# Nanobody edits against a Sphingopyxis zinc-ribbon protein

An aspartate on a short helix marked the binding site on the target, a zinc-ribbon domain-containing protein from Sphingopyxis. In the starting nanobody (VHH), residues from CDR1, CDR3 and the framework converged on it. No assay was run: every structure was predicted, and every outcome was computed from the modelled interface.

Target sequence: MSREYVYEARDLVDAGAMHYNVLARCPCGHASILESIDLWDWFRRRGWDIRMRSVPRRLKCSACEDAGRARQGPSIELVRKEATVMLPSADMREFKREVQRRR

Starting nanobody: QVQLQESGGGLVQPGGSLRLSCAASGRFVSRAIISWFRQAPGKEREFVAVAGPNPASSFYADSVQGRFTVSRDDAKNTVYLQMNSLKPEDTAVYYCAIRTMSWLEGDKRYWGQGTQVTVSA

Backbone model:
Amino acid sequence: MSREYVYEARDLVDAGAMHYNVLARCPCGHASILESIDLWDWFRRRGWDIRMRSVPRRLKCSACEDAGRARQGPSIELVRKEATVMLPSADMREFKREVQRRR
Amino acid sequence: QVQLQESGGGLVQPGGSLRLSCAASGRFVSRAIISWFRQAPGKEREFVAVAGPNPASSFYADSVQGRFTVSRDDAKNTVYLQMNSLKPEDTAVYYCAIRTMSWLEGDKRYWGQGTQVTVSA
């Protein structure tokens, strides 16, 4: 009866706690899997909105940027696959604190 | 740290061909975005090509479309630039560049040392 829905993970903290990563996709065909907890900490340190619907606004396709193409808004999807791009490592104390706060 | 090693440059006649290689090593180079740029004397560095995860996802500057082909060997973390029908206008130092924190604002390109391509009669 239960099923797993993407919107059960409403923000990057939920995604990290549920062991999802973020697949980012550009219409140009470039795609990468971003570690959700590292991505959360990147957003947190900048005061950016961590809700899933807001995350794409802060992403850009680096291939399109190199090519000088107009920025196309990437899409995101939650996946249970290992990250394919390395980000700066998250402050895990802050992440664990935020997860605990939501209990 | 990331290291890039370009090779394959040289002197060729107009209409000739060269194949450039860019081998990446270091942390975070797997599936990284690797691009070719070039800089002619007195000009700003300009984009040439970016290797996508497959040929349909590769991009080229208009000035080289149809003459240059980029490809990649992910097992070797190496990108190739096949340059055909070379023109004097293609004379430049060719650089490969890598981005290891793609998708984030403020990511940086790391550059190779460059390899000279000279097209002259």
């Amino acid at each position: 009866m239960s099923r797993e829905y993407v919107y059960e993970a409403r923000d990057l903290v939920d995604a990290g706690a549920m062991h999802y990563n973020v697949l980012a996709r550009c219409p140009c065909g470039h795609a990468s899997i971003l570690e959700s907890i590292d991505l959360w900490d990147w957003f947190r340190r900048r005061g950016w909105d961590i809700r899933m619907r807001s995350v794409p606004r802060r992403l850009k396709c680096s291939a399109c940027e190199d090519a000088g193409r107009a920025r196309q808004g990437p899409s995101i999807e939650l996946v249970r696959k290992e990250a394919t791009v390395m980000l700066p490592s998250a402050d895990m104390r802050e992440f664990k604190r935020e997860v605990q706060r939501r209990r | 740290q990331v290291q890039l090693q370009e090779s394959g440059g040289g002197l060729v006649q107009p209409g000739g061909s060269l194949r450039l290689s860019c081998a990446a090593s270091g942390r975070f180079v797997s599936r990284a975005i690797i691009s070719w740029f070039r800089q002619a004397p007195g000009k700003e560095r300009e984009f040439v090509a970016v290797a996508g995860p497959n040929p349909a996802s590769s991009f080229y500057a208009d000035s080289v479309q149809g003459r240059f082909t980029v490809s990649r060997d992910d097992a070797k973390n190496t990108v190739y630039l096949q340059m055909n029908s070379l023109k004097p206008e293609d004379t430049a130092v060719y650089y490969c560049a890598i981005r290891t924190m793609s998708w984030l604002e403020g990511d940086k390109r790391y550059w190779g040392q460059g390899t000279q391509v000279t097209v002259s009669a």

Numbering is sequential along each chain and follows no antibody scheme. The aspartate was the target's D66, and nearby the binder's CDR3 reached toward the strand bearing target H30 and S32 and the helix bearing W42. Each design was made from, and compared with, the incumbent, the best design up to that point. All edits refer to the binder.

## L104Q

L104Q scored below the incumbent. In CDR3, L104 had packed against target W42 and L87, and glutamine still reached both, although binder M101 lost touch with W42. A polar amide probably suited this hydrophobic patch less well than leucine did.

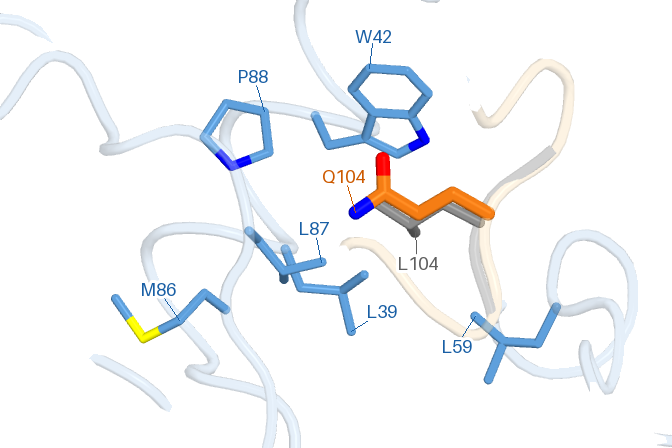
L104Q is shown with the old side chain in gray, the new one in orange and target residues, including W42 and L87, in blue. The close-ups each come from a single predicted structure, whose polar contacts are dashed; the text counts only contacts that most of the models share.

## S35G+R99L

S35G+R99L ranked far worse. S35 in CDR1 had hydrogen-bonded to target D66, while R99 in CDR3 had formed salt bridges with E65 and D66. The variant could not be placed with confidence. Neither glycine nor leucine offers a polar side chain to these acids, a plausible cause that could not be assigned to one edit.

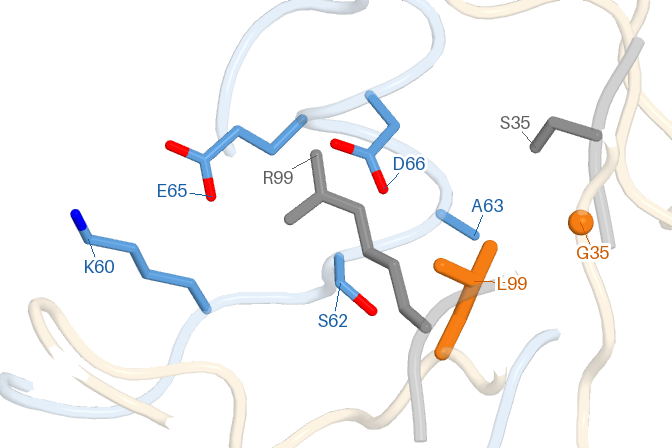
S35G+R99L is shown beside target S62, E65 and D66.

## R99E+L104I

R99E+L104I was predicted to be severely damaging, and its pose was too uncertain to read. Glutamate put a negative charge where arginine had paired with target E65 and D66, so repulsion was a likely factor. The altered branching at 104, formerly against target W42 and L87, may also have contributed.

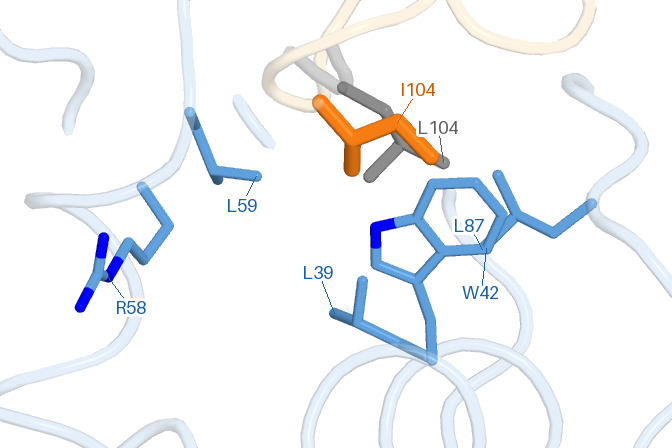
L104I is shown with target L39, W42 and L87.

## S102A+W103I

S102A+W103I ranked worse than the incumbent. Position 102 in CDR3 only grazed the target as either residue. W103, however, had been enclosed by target A24 to C26, H30 to S32, L34, K60, C61 and P74, with hydrogen bonds to S32, K60 and S62. Isoleucine kept only the packing and backbone hydrogen bond at K60. Neighbouring binder residues picked up target L39 and W48, but apparently could not make up for the missing indole.

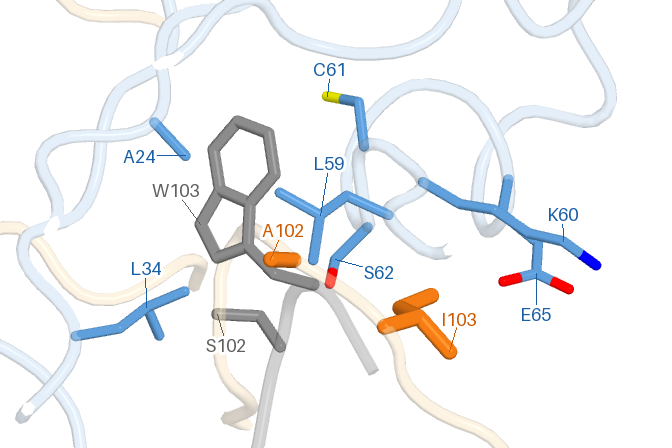
S102A+W103I is shown among target A24, L34, K60 and S62.

## F59Y+R99I

F59Y+R99I scored far below the incumbent. In CDR2, tyrosine kept the phenylalanine's packing on target A67 and R69 but lost C28 and C64. Isoleucine at 99 touched target S62 and gave up the salt bridges to E65 and D66, and binder D107 lost its own to target K60. The loss of charge pairing was a likely cause, though the tyrosine could have shared in it.

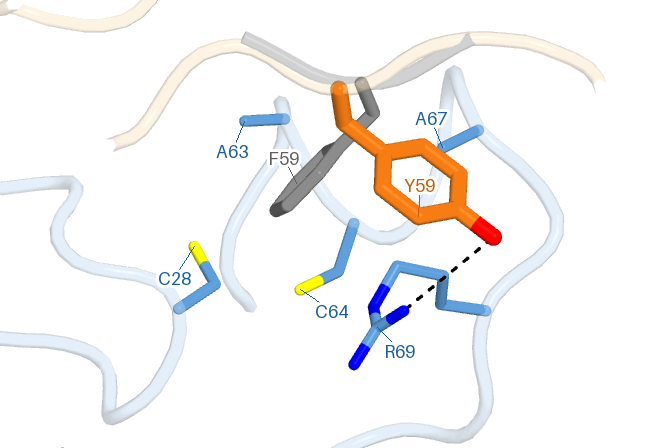
F59Y is shown against target C28, C64, A67 and R69.

## M101V+L104S

M101V+L104S was predicted to be strongly damaging. M101 in CDR3 had rested on target W42 and P88, whereas valine scarcely reached the surface. Serine at 104 retained target W42 but not L87. Shortening both side chains probably left this hydrophobic patch poorly covered.

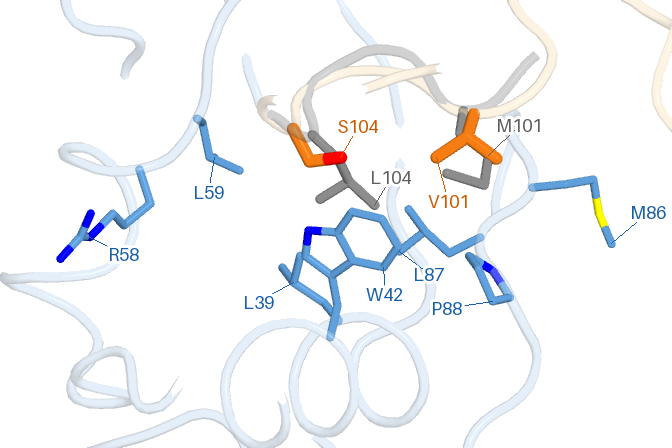
M101V+L104S is shown near target W42, L87 and P88.

## G52L

G52L scored above the incumbent and replaced it. The CDR2 glycine had made no consistent contact, while leucine packed on target G29 and H30. Binder R31 also gained a hydrogen bond to the backbone of target A83, although binder V50 left target A63. The added side chain appeared to fill unused space beside the strand.

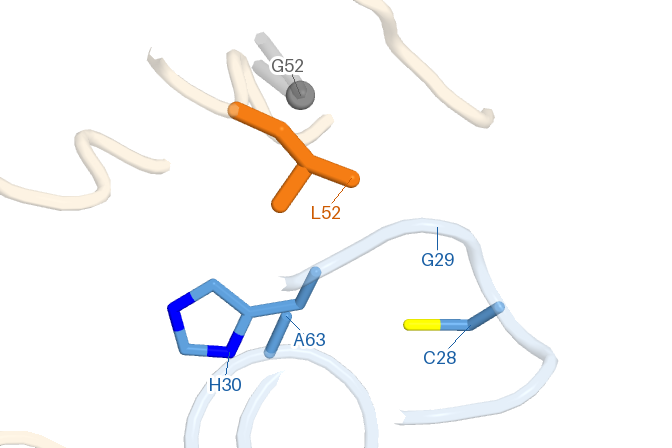
G52L is shown next to target G29 and H30.

## L104F+R109N

L104F+R109N was predicted to be tolerated, ranking about level, and the incumbent stayed. Phenylalanine added target L39 and L59 to the W42 and L87 contacts. At CDR3 position 109, a salt bridge to target D66 became a hydrogen bond, and binder M101 and W103 each shed some packing. Gains and losses may have cancelled, or both edits may have mattered little.

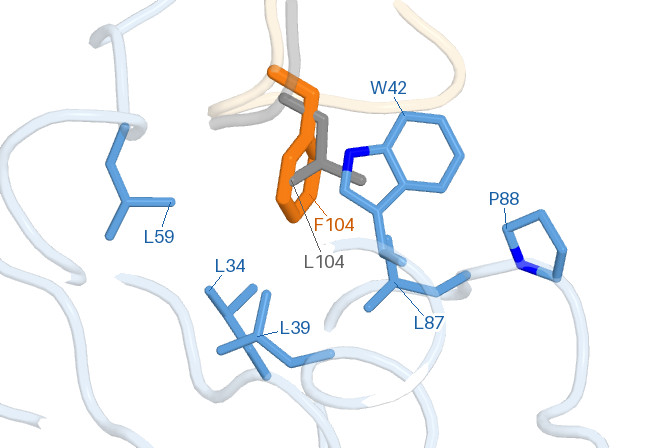
L104F is shown among target L39, W42, L59 and L87.

## S102E+E105P

S102E+E105P ranked better and became the incumbent. Where serine had only brushed the target, E102 hydrogen-bonded to H30 and packed on S62. E105 in CDR3 had formed a salt bridge with target R71 but also lay near the like-charged E65. Proline dropped both interactions and packed on target W48. The new hydrogen bond, relief of repulsion or a stiffer loop could each have helped, despite the loss of the bond from binder R31 to target A83.

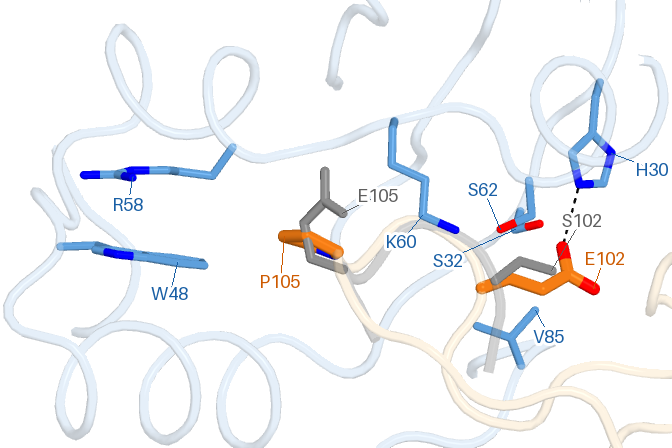
S102E+E105P is shown with target H30, W48 and S62.

## M101R+R109K

M101R+R109K was predicted to be advantageous and was carried forward. Arginine packed on target W42 and P88 as methionine had, its long aliphatic stem being suited to such contact, and lysine preserved the salt bridge to target D66. With the partners unchanged, the contacts did not explain the gain.

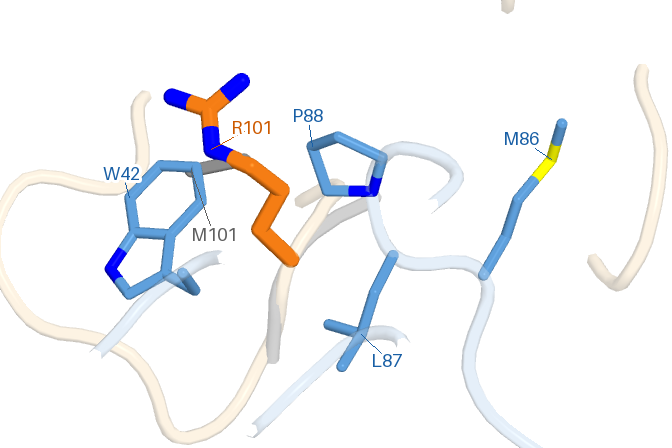
M101R is shown beside target W42 and P88.

## E102G+K109Y

E102G+K109Y ranked far worse. Glycine lost the hydrogen bond to target H30, and tyrosine exchanged the salt bridge to target D66 for a hydrogen bond and packing. Binder D107 also lost its salt bridge to target K60. An uncharged residue at 109 had been tolerated alongside L104F, so the missing charge alone seemed an incomplete explanation. Tyrosine's bulk or glycine's flexibility may have unsettled CDR3.

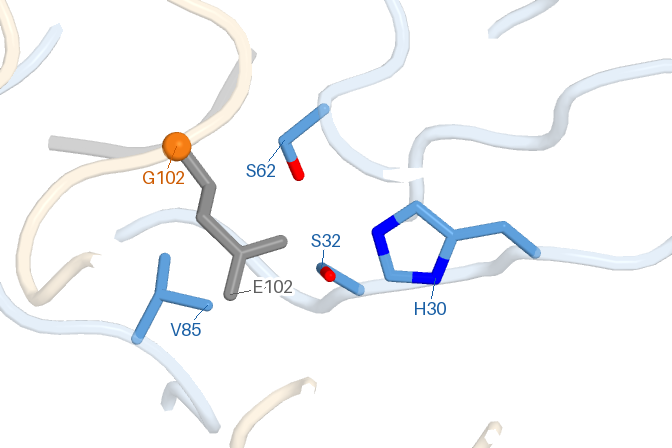
E102G is shown near target H30 and S62.

## L52R+F59W

L52R+F59W scored below the incumbent. Arginine left target H30 to pack on C28 and hydrogen-bond to its backbone, and binder P53 lost H30 too. Tryptophan kept the contacts of F59 and added target C64. The new contacts brought no net benefit, possibly because CDR2 had moved off the histidine.

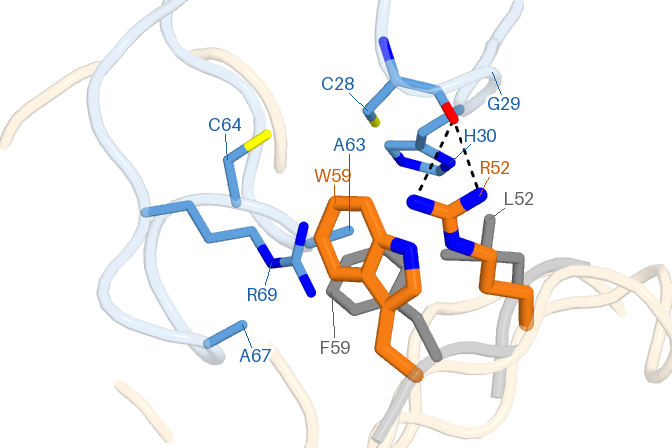
L52R+F59W is shown with target C28, H30, C64 and A67.

## R27W+S35D

R27W+S35D was predicted to be very damaging, and no reliable pose emerged. R27 in CDR1 had packed on target M86, and S35 had hydrogen-bonded to target D66. Setting an aspartate against that acid was the more obvious liability, but the tryptophan's effect was not separated from it.

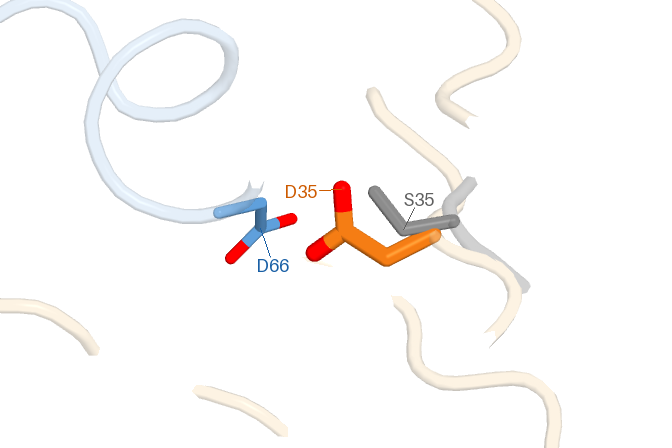
S35D is shown beside target D66, with the variant laid onto the earlier design's pose.

## P105F

P105F ranked about the same as the incumbent, which was retained. The ring left target W48 and lay against R58, L59, K60 and R71 instead. This position evidently accommodated quite different shapes, and broader contact alone earned nothing.

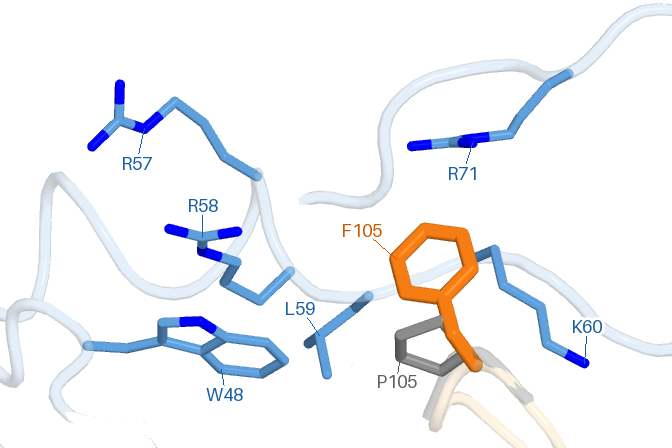
P105F is shown among target W48, R58, K60 and R71.

## L104F+P105L

L104F+P105L scored far below the incumbent. L105 took over the hydrophobic patch at target W42 and L87, also reaching L34, L39 and L59, while F104 turned toward the charged K60, E65 and R71. Binder CDR1 lost packing along target T84 to M86. Since F104 and a non-proline residue at 105 had each been tolerated in other designs, the rearranged loop was a likelier cause than either feature alone.

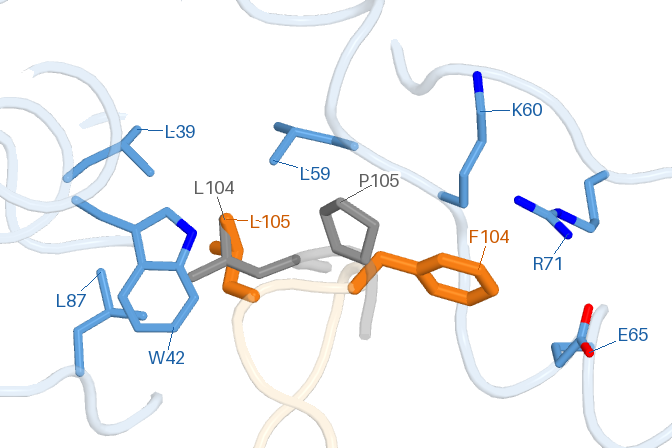
L104F+P105L is shown with target W42, K60, E65 and L87.

## I33V+W103N

I33V+W103N ranked far worse. Valine in CDR1 kept target H30 and A63 but no longer reached S62. Asparagine hydrogen-bonded to target S32 and K60 and touched L34, yet lost most of the tryptophan's packing. As with isoleucine, the pocket was probably underfilled, and polar bonds did not appear to compensate.

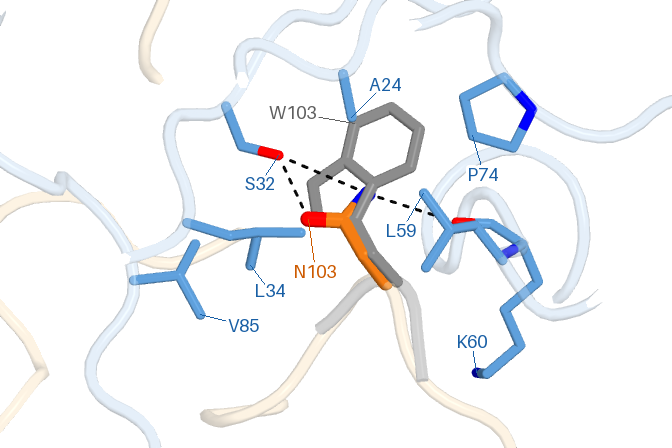
W103N is shown with target S32, L34, K60 and P74.

## L104T

On its own, L104T was predicted to be strongly damaging. Threonine held target W42 but lost L87, while binder F28 and P53 slipped off target T84 and H30, respectively. Together with the glutamine and serine variants, this suggested that the patch needed a sizeable nonpolar side chain.

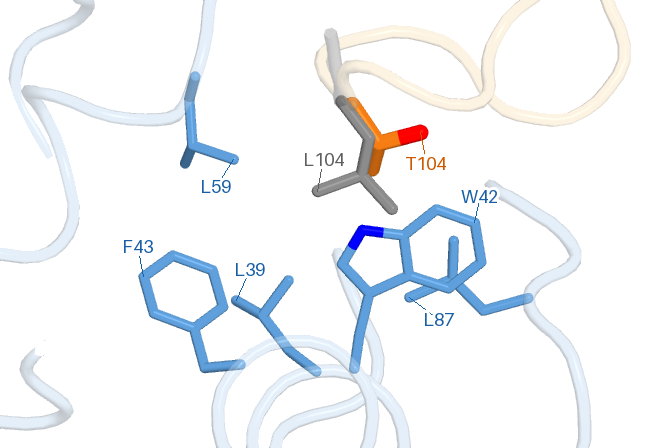
L104T is shown near target W42 and L87.

## F28Y+I33T

F28Y+I33T ranked worse. In CDR1, F28 had packed along target T84, V85 and M86, but tyrosine retained only M86. Threonine traded packing on target H30, S62 and A63 for a hydrogen bond to H30. Both edits added a hydroxyl and reduced packing, so either could have been responsible.

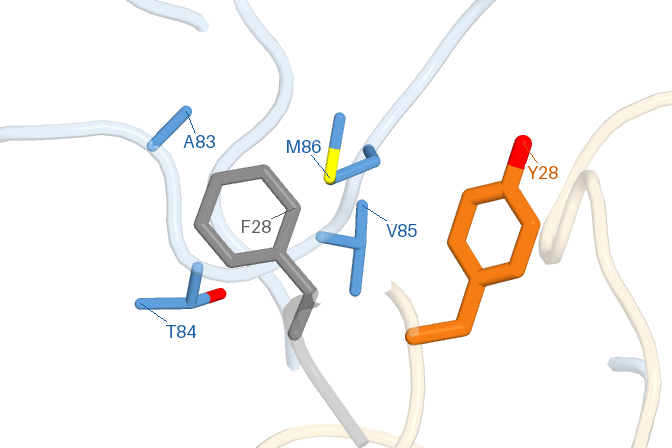
F28Y is shown along target T84, V85 and M86.

## E102L+W103E

E102L+W103E scored far below the incumbent. Leucine lost the hydrogen bond to target H30 and made only glancing contact. Glutamate at 103 bonded to target H30 and S32 and kept the backbone link to K60, but left most of the pocket empty. Placing a charge in that enclosed space probably added to the cost.

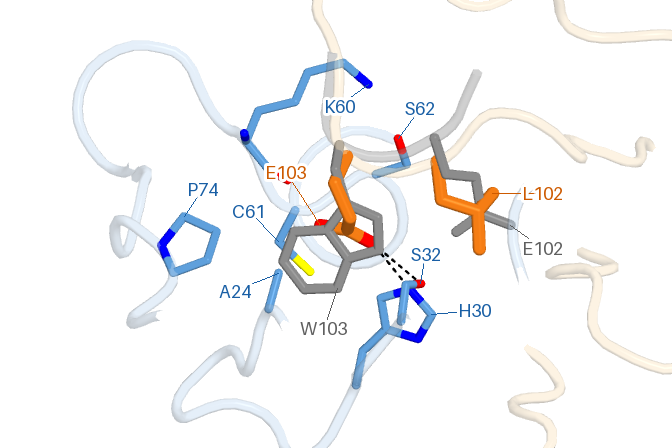
E102L+W103E is shown among target H30, S32, K60 and P74.

## The final design and the target's preferences

The best design overall, G52L+M101R+S102E+E105P+R109K, ranked far better than the start and had a confidently predicted interface.

Final nanobody: QVQLQESGGGLVQPGGSLRLSCAASGRFVSRAIISWFRQAPGKEREFVAVALPNPASSFYADSVQGRFTVSRDDAKNTVYLQMNSLKPEDTAVYYCAIRTREWLPGDKKYWGQGTQVTVSA

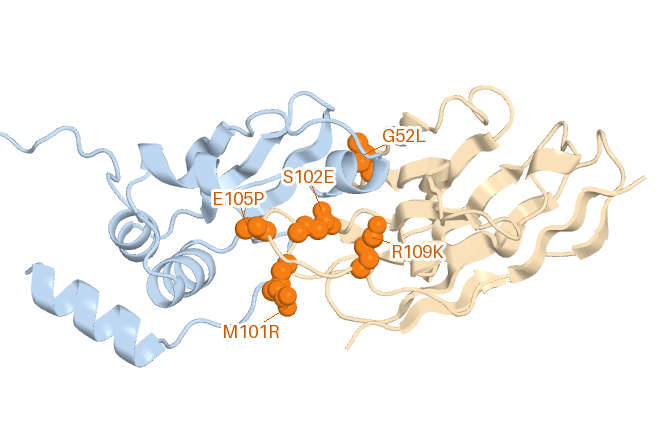
The final complex is shown with the target in pale blue, the binder in pale orange and side chains that differ from the start as orange spheres.

The predictions favored tryptophan at binder 103, filling the pocket between the target's strands and its K60 loop. They also favored complementing target E65 and D66 with arginine at 99, a small hydrogen-bond donor at 35 and lysine at 109. Every design that replaced S35, R99 or W103 ranked worse, although each carried a second edit.

Single edits gave the clearest support to leucine at binder 52, against target H30, and to a sizeable nonpolar residue at 104, against target W42 and L87. The preferred design also had a long side chain at 101, glutamate at 102 to bond with target H30, and hydrophobic packing from binder F28, I33 and F59. Position 105 accepted proline or phenylalanine.

The predictions argued against acids facing target E65 and D66, smaller residues at binder 103, polar residues at 104, and combinations that displaced CDR3. Extra contacts were not favored for their own sake, particularly when they cost existing packing or charge pairs.